Researcher: The chemical problem here is a surface that asks for two things at once. Tyrosines, a proline-edged loop and a leucine offer flat or greasy contact, while lysines and an arginine crowd the same area with positive charge. A binder has to cover the first without leaving the second unanswered. The target is a PadR family transcriptional regulator from Bacillales, a family of DNA-binding proteins, and the sequence may be one domain of it.

Target: MMKGIIDGCLLSIINEKEVYGYELAEQLEAYGFEAFSEGTIYPLLLRMQKEELVTSTLRKSTAGPKRKYYSLTKKGEEELAQFKSRWTLLEANVNRVLQKKTKGE

The starting binder is a 92-residue minibinder.

Starting binder: MLSLEEIEELLDSKEIDVFDDGQLKFLRYVLDKVKNNKKGLELISEMFENLKELLSEYYNDPSKRKETYSDIVEYYYDFLYEGGKIVKKYAQ

The two are predicted to dock like this:
Amino acid sequence: MMKGIIDGCLLSIINEKEVYGYELAEQLEAYGFEAFSEGTIYPLLLRMQKEELVTSTLRKSTAGPKRKYYSLTKKGEEELAQFKSRWTLLEANVNRVLQKKTKGE
Amino acid sequence: MLSLEEIEELLDSKEIDVFDDGQLKFLRYVLDKVKNNKKGLELISEMFENLKELLSEYYNDPSKRKETYSDIVEYYYDFLYEGGKIVKKYAQ
Repeated sequence: MMKGIIDGCLLSIINEKEVYGYELAEQLEAYGFEAFSEGTIYPLLLRMQKEELVTSTLRKSTAGPKRKYYSLTKKGEEELAQFKSRWTLLEANVNRVLQKKTKGE
Repeated sequence: MLSLEEIEELLDSKEIDVFDDGQLKFLRYVLDKVKNNKKGLELISEMFENLKELLSEYYNDPSKRKETYSDIVEYYYDFLYEGGKIVKKYAQ
């Protein structure tokens, strides 16, 4: 799993709405990122918080214990925008490489 | 807010067995480093109180165990970060 790509995906999910960690893990799985473990996603969220890309609050949703909800900072929004640009370029370049083998090689 | 005695009871309880030995060692380290500082103990007590609630939900509601386990793991990483900061500031 490429960490830079997962970071961008997490930023995008958090940008859509405030979520807590289990919801993030469920949404990644729904998008097809299976095999995420708690040992993978939560260190990434902690690092993003330390880098001030996300912020969090403890609050109750309905019943039960408080949960840590994540939202983007302004810096996180800027990083997401940069990720989208980098991904667009990367996808195009990779697609050109994967489609070029009919051209005299 | 949990008293020092209540935190020690939690750390000695069977409910804490969700954590491995290294994780338990860190939780005890944080308590030991700040237990004699009033402000440090207040902050750590709040963190242990939320942990106790998560453990209670984990053991008492099997239908939510996957989600509650995920919450406990997330909270342990938060405890690593916040507990470390509290130790740095209040351990004397």

On the target, the site includes Y22, E38, Y42, P43, L46 and K50 on helices, R67, K68 and Y70 on strands, and Y20, K60, G64, P65 and K66 in loops. How far can the answers be trusted?

Modeller: Structures and binding outcomes alike are computed estimates; nothing here has been measured. The starting binder also has no dependable predicted placement on the target, so its contacts can't be listed. I compare each design with the baseline, the best one so far.

Researcher: Take binder K66V first, near the start of helix 5. It swaps a long, positively charged side chain for a short, greasy one.

Modeller: This design is predicted to bind more weakly, so the baseline stays. Neither version has a reliable pose, so the contacts don't explain the drop. The change does remove a charge and much of the side chain's length.

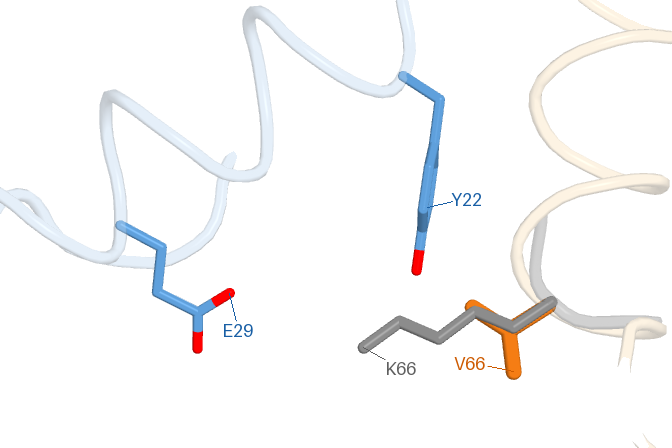
K66V on the binder, with the old side chain in gray, the new one in orange and the target's Y22 and E29 in blue. Only one of the repeated predictions is pictured each time, with dashes for its possible hydrogen bonds; only those that persist from model to model count as bonds in the text.

Researcher: Further along helix 5, what about E74K with D78N? One acid becomes a base and the other becomes neutral.

Modeller: Predicted affinity decreases, and neither change is kept. With no trustworthy pose, I can only infer that losing two negative charges suits a lysine-rich surface poorly. The pair doesn't show which change matters.

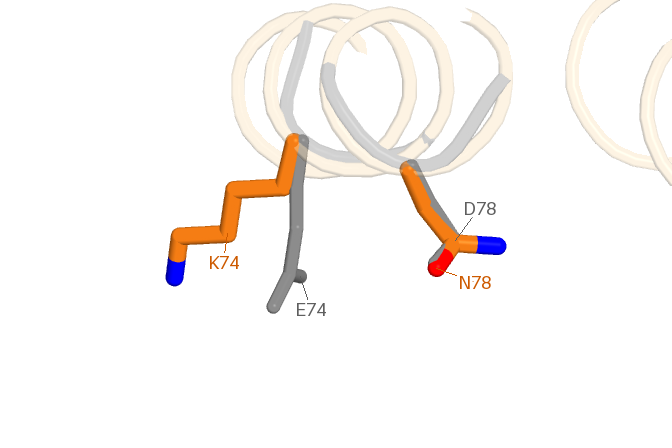
E74K and D78N, with the old binder laid onto the new pose and no target residue close enough to be drawn.

Researcher: Next, N50G on helix 4 with D78A on helix 5. Both cut a polar side chain back to almost nothing.

Modeller: Again the design is predicted to bind more weakly, and the baseline holds. The placement is still uncertain, so no lost contact can be named. Glycine also tends to loosen a helix, which may contribute, but the two changes can't be separated.

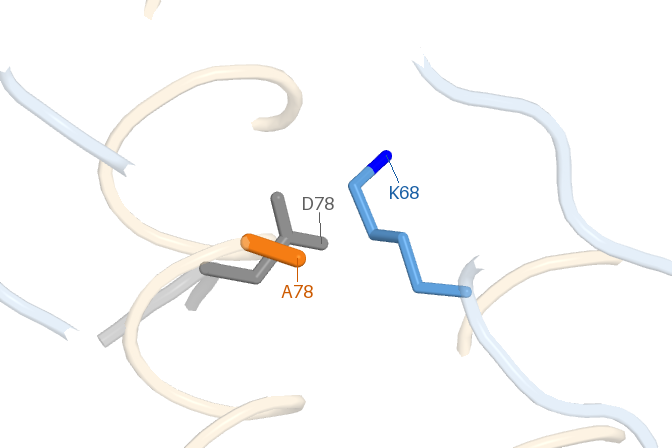
D78A on the binder, beside the target's K68.

Researcher: Now L54Y on helix 4, paired with E74K. The leucine gains an aromatic ring and a hydroxyl, and the acid becomes a lysine.

Modeller: Weaker binding is predicted, and the baseline is unchanged. E74K has now appeared in two weaker designs with different partners. That fits a dislike of added positive charge here, but doesn't prove it, since neither design tests it alone and neither has a firm pose.

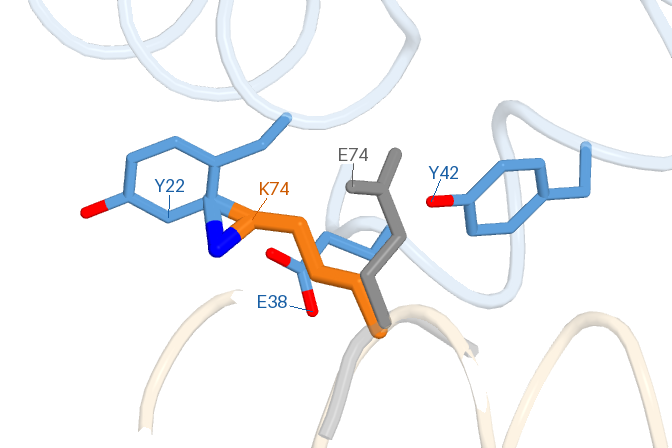
E74K, with the old binder laid onto the new pose, near the target's Y22, E38 and Y42.

Researcher: Try L54V with K66F. The first trims a greasy side chain, and the second replaces a charged one with an aromatic ring.

Modeller: Predicted affinity decreases, so both are dropped. K66 has now been replaced by valine alone and by phenylalanine in company, and neither design improves. The contacts remain unresolved, so the cause does too.

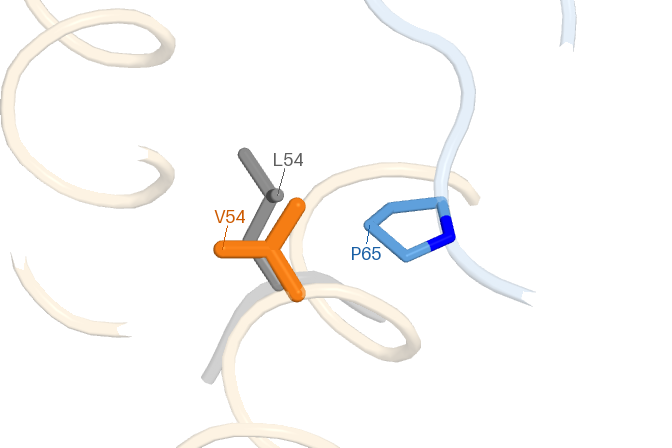
L54V on the binder, beside the target's P65.

Researcher: S70N and Y77N both put an asparagine on helix 5, one for a small serine, the other for a large tyrosine.

Modeller: That design is also predicted to bind more weakly, and the baseline stands. Exchanging an aromatic ring for a polar amide could cost greasy contact, but no settled pose confirms it, and S70N may share the blame.

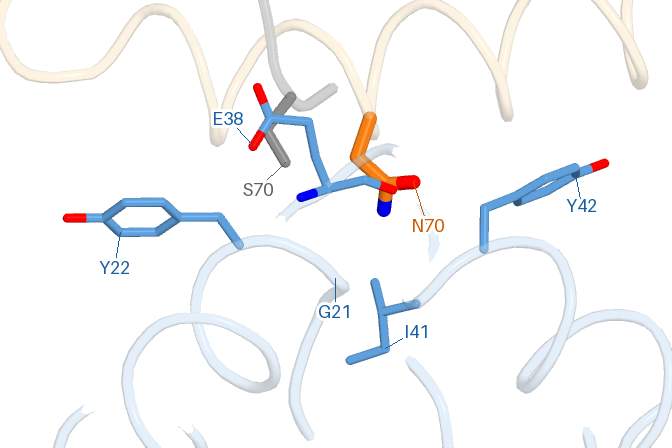
S70N on the binder, near the target's G21, Y22, E38, I41 and Y42.

Researcher: E67D, also on helix 5, is a gentler test. The negative charge stays and the side chain becomes slightly shorter.

Modeller: Even so, predicted affinity decreases, and E67 is retained. Because this change is made alone, the drop belongs to it. Charge is conserved, so reach is a plausible reason, though the pose is too uncertain to show a broken contact.

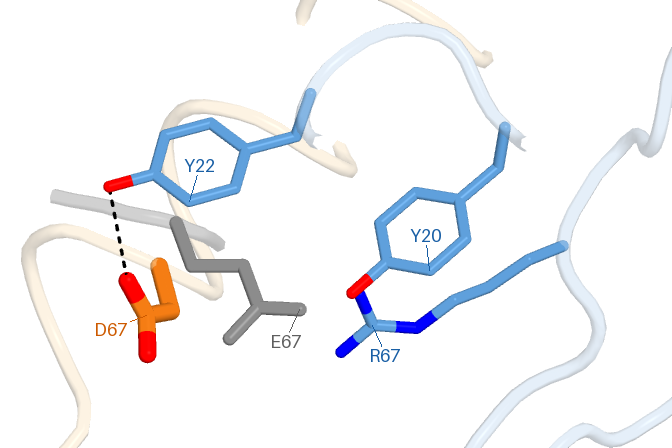
E67D on the binder, near the target's Y20, Y22 and R67.

Researcher: What if the charge goes instead? E67V makes that position greasy, and E74Q keeps a similar size but is neutral.

Modeller: The design is predicted to bind more weakly than the baseline, which remains in place. Two negative charges are lost opposite a basic surface, a reasonable suspect. Without a dependable pose, the loss can't be divided between them.

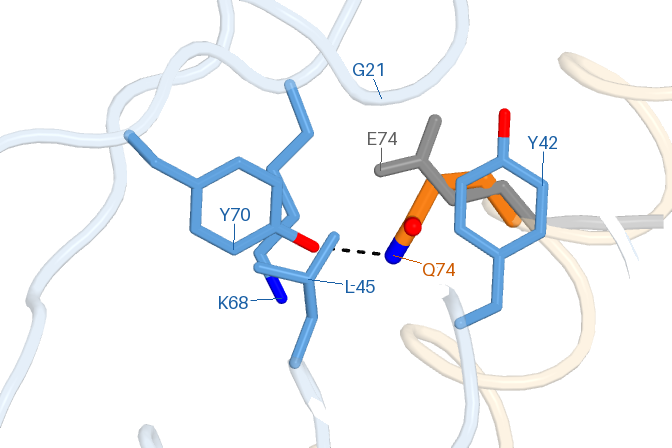
E74Q on the binder, near the target's G21, Y42, L45, K68 and Y70.

Researcher: S70W goes the other way in size, from one of the smallest side chains to the largest.

Modeller: Predicted affinity is essentially unchanged, so there is no reason to carry it forward. The placement is still unresolved, and the contacts can't say whether the ring finds a partner.

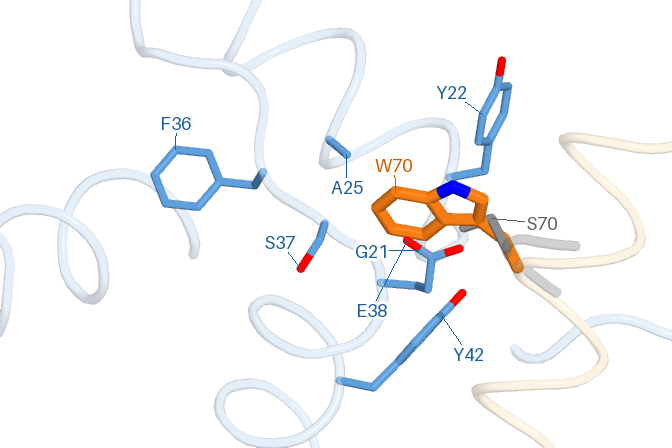
S70W on the binder, near the target's G21, Y22, A25, F36, S37, E38 and Y42.

Researcher: Back on helix 4, consider L54M with E57L. One greasy side chain becomes a more flexible one, and an acid becomes greasy.

Modeller: This design is predicted to bind far more tightly, and both changes enter the baseline. It also has a confident pose, in which M54 and L57 both rest against the target's P65. Two greasy side chains beside a proline make sense, and E57L also removes a charge from that contact. The two arrive together, so neither can take the credit alone.

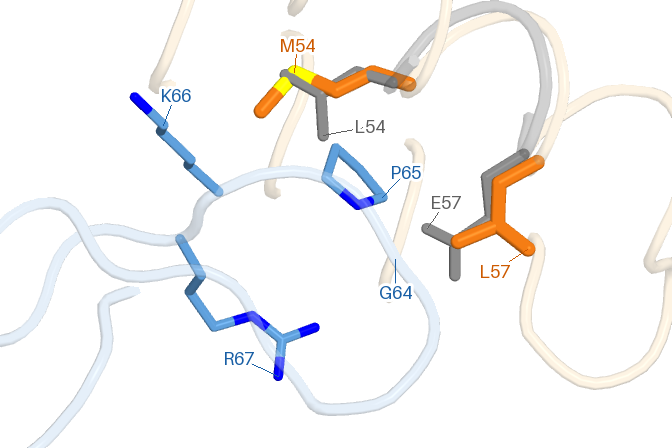
L54M and E57L on the binder, near the target's G64, P65, K66 and R67.

Researcher: With those in place, N50D adds a negative charge on helix 4, while E74R reverses one on helix 5.

Modeller: The design is predicted to bind more weakly, so neither is kept. In the baseline, N50's side chain hydrogen-bonds to the backbone of the target's K66, and E74 touches Y42, K68 and Y70, with a hydrogen bond to Y70. D50 does gain a salt bridge with K66. R74 still touches Y42 and K68 and bonds to the backbone of K66, but its link to Y70 is gone. A likely cost is positive R74 sitting beside positive K68. Contacts from E53 to P65 and from D78 to K68 disappear as well.

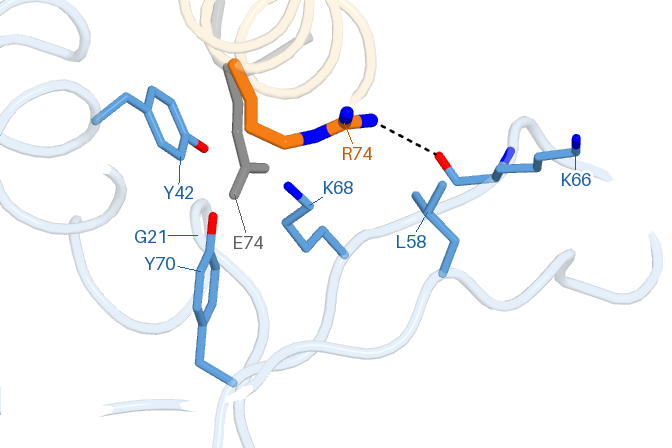
E74R on the binder, near the target's G21, Y42, L58, K66, K68 and Y70.

Researcher: Keep N50D but pair it with E74I, so position 74 becomes greasy rather than positive.

Modeller: Now predicted affinity decreases sharply, and the baseline survives. The confident pose is lost, so there are no new contacts to compare. N50D is common to both designs, so the deeper fall goes with isoleucine in place of arginine. Plausibly, a greasy side chain can't replace the polar partner that E74 offers Y70.

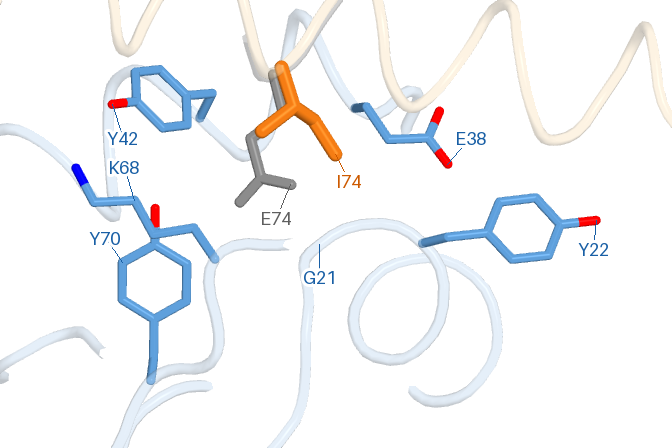
E74I on the binder, near the target's G21, Y22, E38, Y42, K68 and Y70.

Researcher: Y77V, on helix 5, is a single change from a large aromatic side chain to a compact greasy one.

Modeller: It is predicted to bind more tightly, and V77 joins the baseline. Y77 touches the target's Y42 and P43; V77 keeps both and adds L46. A small, wholly nonpolar side chain probably suits this greasy spot. Elsewhere, E53 gains a salt bridge with K60, while E74 no longer rests against Y70.

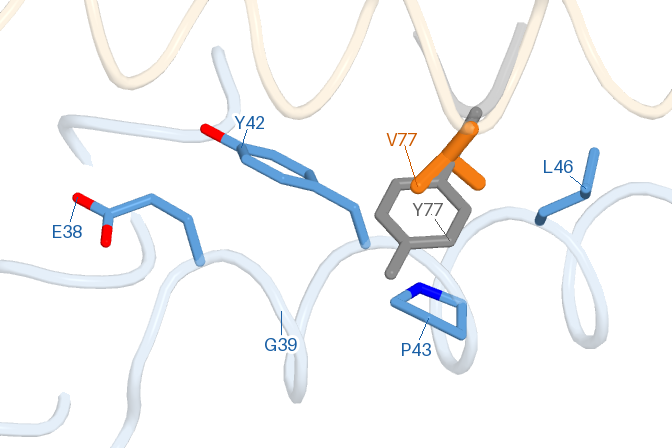
Y77V on the binder, near the target's E38, G39, Y42, P43 and L46.

Researcher: Two more tyrosines on helix 5: Y75F only loses a hydroxyl, whereas Y81D trades a ring for a negative charge.

Modeller: Predicted affinity increases again, and both changes are carried forward. Y81 lies against L46 and K50; D81 still touches L46 and now forms a salt bridge with K50. Opposite charges offer a natural reason for the gain. Position 75 has no steady contact with the target before or after, so the interface gives Y75F no visible role, though the pair doesn't exclude one. Around them, D71 comes to rest against R67, while D78 loses some contact with K68.

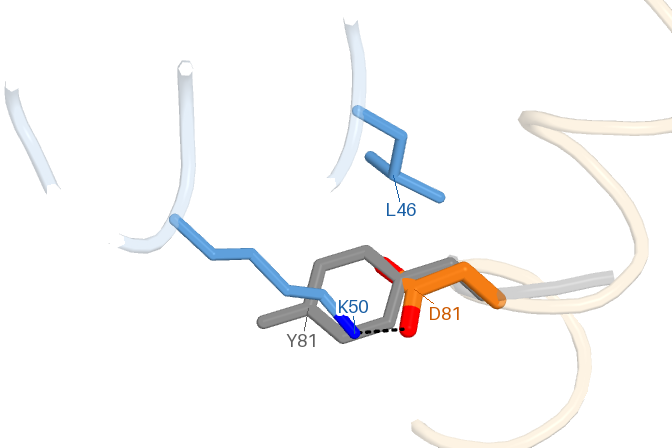
Y81D on the binder, beside the target's L46 and K50.

Researcher: Near the end of helix 5, G84K adds a long, positive side chain where there is none.

Modeller: Predicted affinity hardly moves, and G84 stays. Neither residue makes a steady contact with the target, which fits a change with little effect on binding.

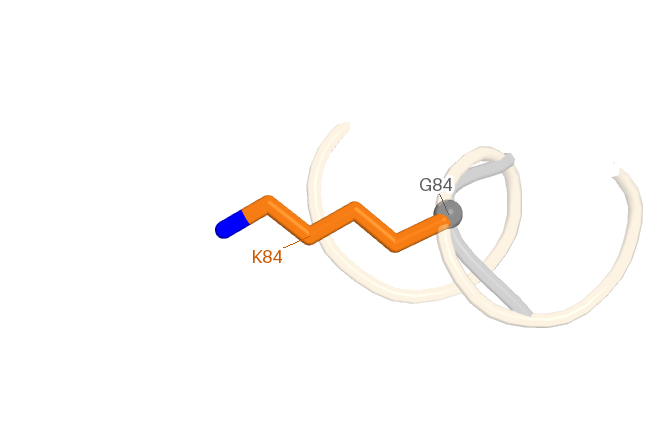
G84K on the binder, with no target residue close enough to be drawn.

Researcher: And on helix 1, E5K with D12E? The first reverses a charge; the second lengthens an acid.

Modeller: This design is predicted to bind about as well as the baseline, which is left alone. Both positions lack steady target contacts in either version, so even a charge reversal has little to act on.

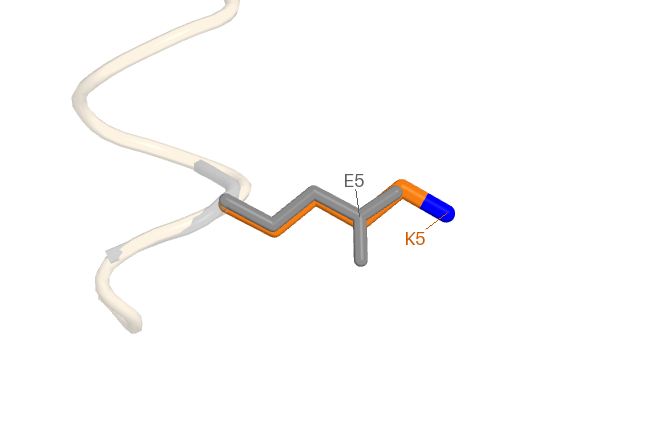
E5K on the binder, with no target residue close enough to be drawn.

Researcher: L41F and E53D both fall on helix 4. One greasy side chain becomes aromatic, and one acid becomes shorter.

Modeller: There is no clear difference in predicted affinity, so the baseline keeps L41 and E53. Position 41 has no steady target contact. E53 has a salt bridge with K60 and touches G64 and P65, whereas the shorter D53 keeps only P65. The binder's K85 also comes near the target's K50, like charge near like. Those contacts look poorer, yet the outcome doesn't register it, and they don't explain why.

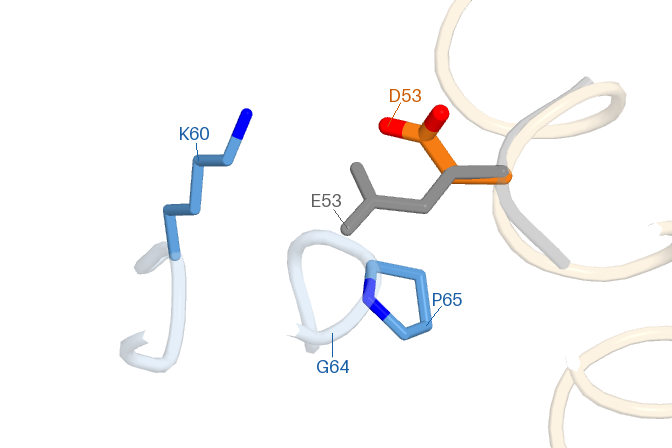
E53D on the binder, near the target's K60, G64 and P65.

Researcher: S70A, on helix 5, removes just a hydroxyl.

Modeller: The design is predicted to bind more weakly, and S70 remains. Serine touches Y22 and its side chain hydrogen-bonds to Y42. A70 touches Y22 and E38, but only its backbone can bond to Y42. Losing the hydroxyl is the likeliest cost, though E74's contact with K68 goes too.

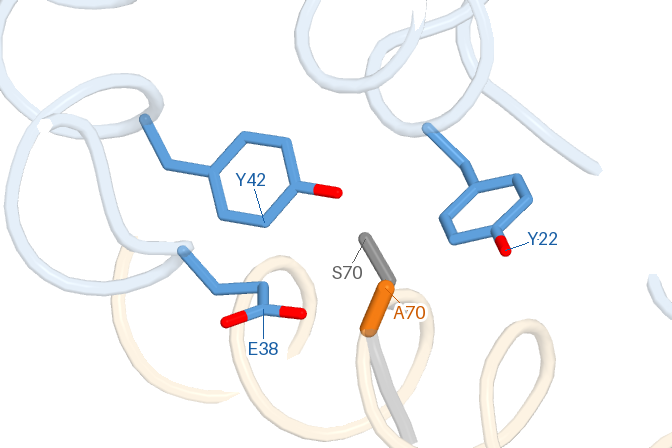
S70A on the binder, near the target's Y22, E38 and Y42.

Researcher: Which design stands as the best overall?

Modeller: The one carrying L54M, E57L, Y77V, Y75F and Y81D. It is predicted to bind far more tightly than the starting binder.

Best binder: MLSLEEIEELLDSKEIDVFDDGQLKFLRYVLDKVKNNKKGLELISEMFENLKEMLSLYYNDPSKRKETYSDIVEFYVDFLDEGGKIVKKYAQ

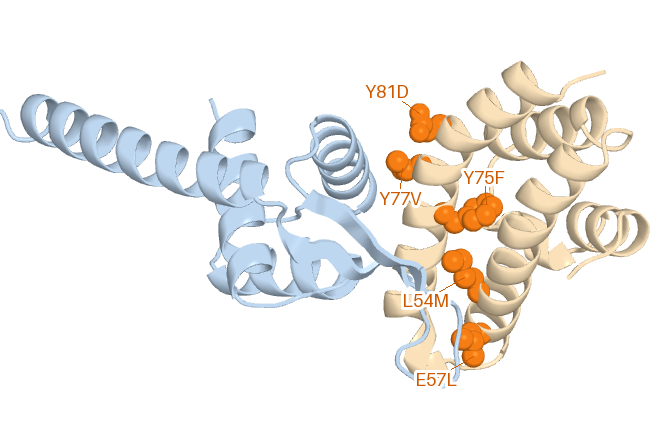
The whole final complex, with the target in pale blue, the binder in pale orange and the side chains that differ from the start as orange spheres.

Researcher: What, then, does this target want from a binder?

Modeller: The predictions favor a greasy edge on helix 4 and an acid-rich face on helix 5. At 54 and 57, methionine and leucine together suit P65, though their shares are unknown. Nearby, N50 holds the backbone of K66, and neither design with aspartate there improves.

On helix 5, the predictions favor negative side chains facing the basic residues: E67 and D71 pair with R67, D78 with K68, and D81 with K50. Length matters at 67, where aspartate alone is weaker. E74 bonds to Y70, and lysine, glutamine, arginine and isoleucine all appear there in weaker designs, always alongside another change. Between the acids, position 77 favors compact, greasy valine against Y42, P43 and L46, while S70 offers Y42 a hydroxyl that alanine lacks. K66 rests against Y22, and valine there is weaker.

So the predictions advise against adding positive or greasy side chains where the acids meet lysine and arginine, and against spending changes on positions 5, 12 and 84, which don't steadily touch the target. E53 is less certain: its salt bridge with K60 looks useful, yet the design with aspartate there is predicted to do about as well.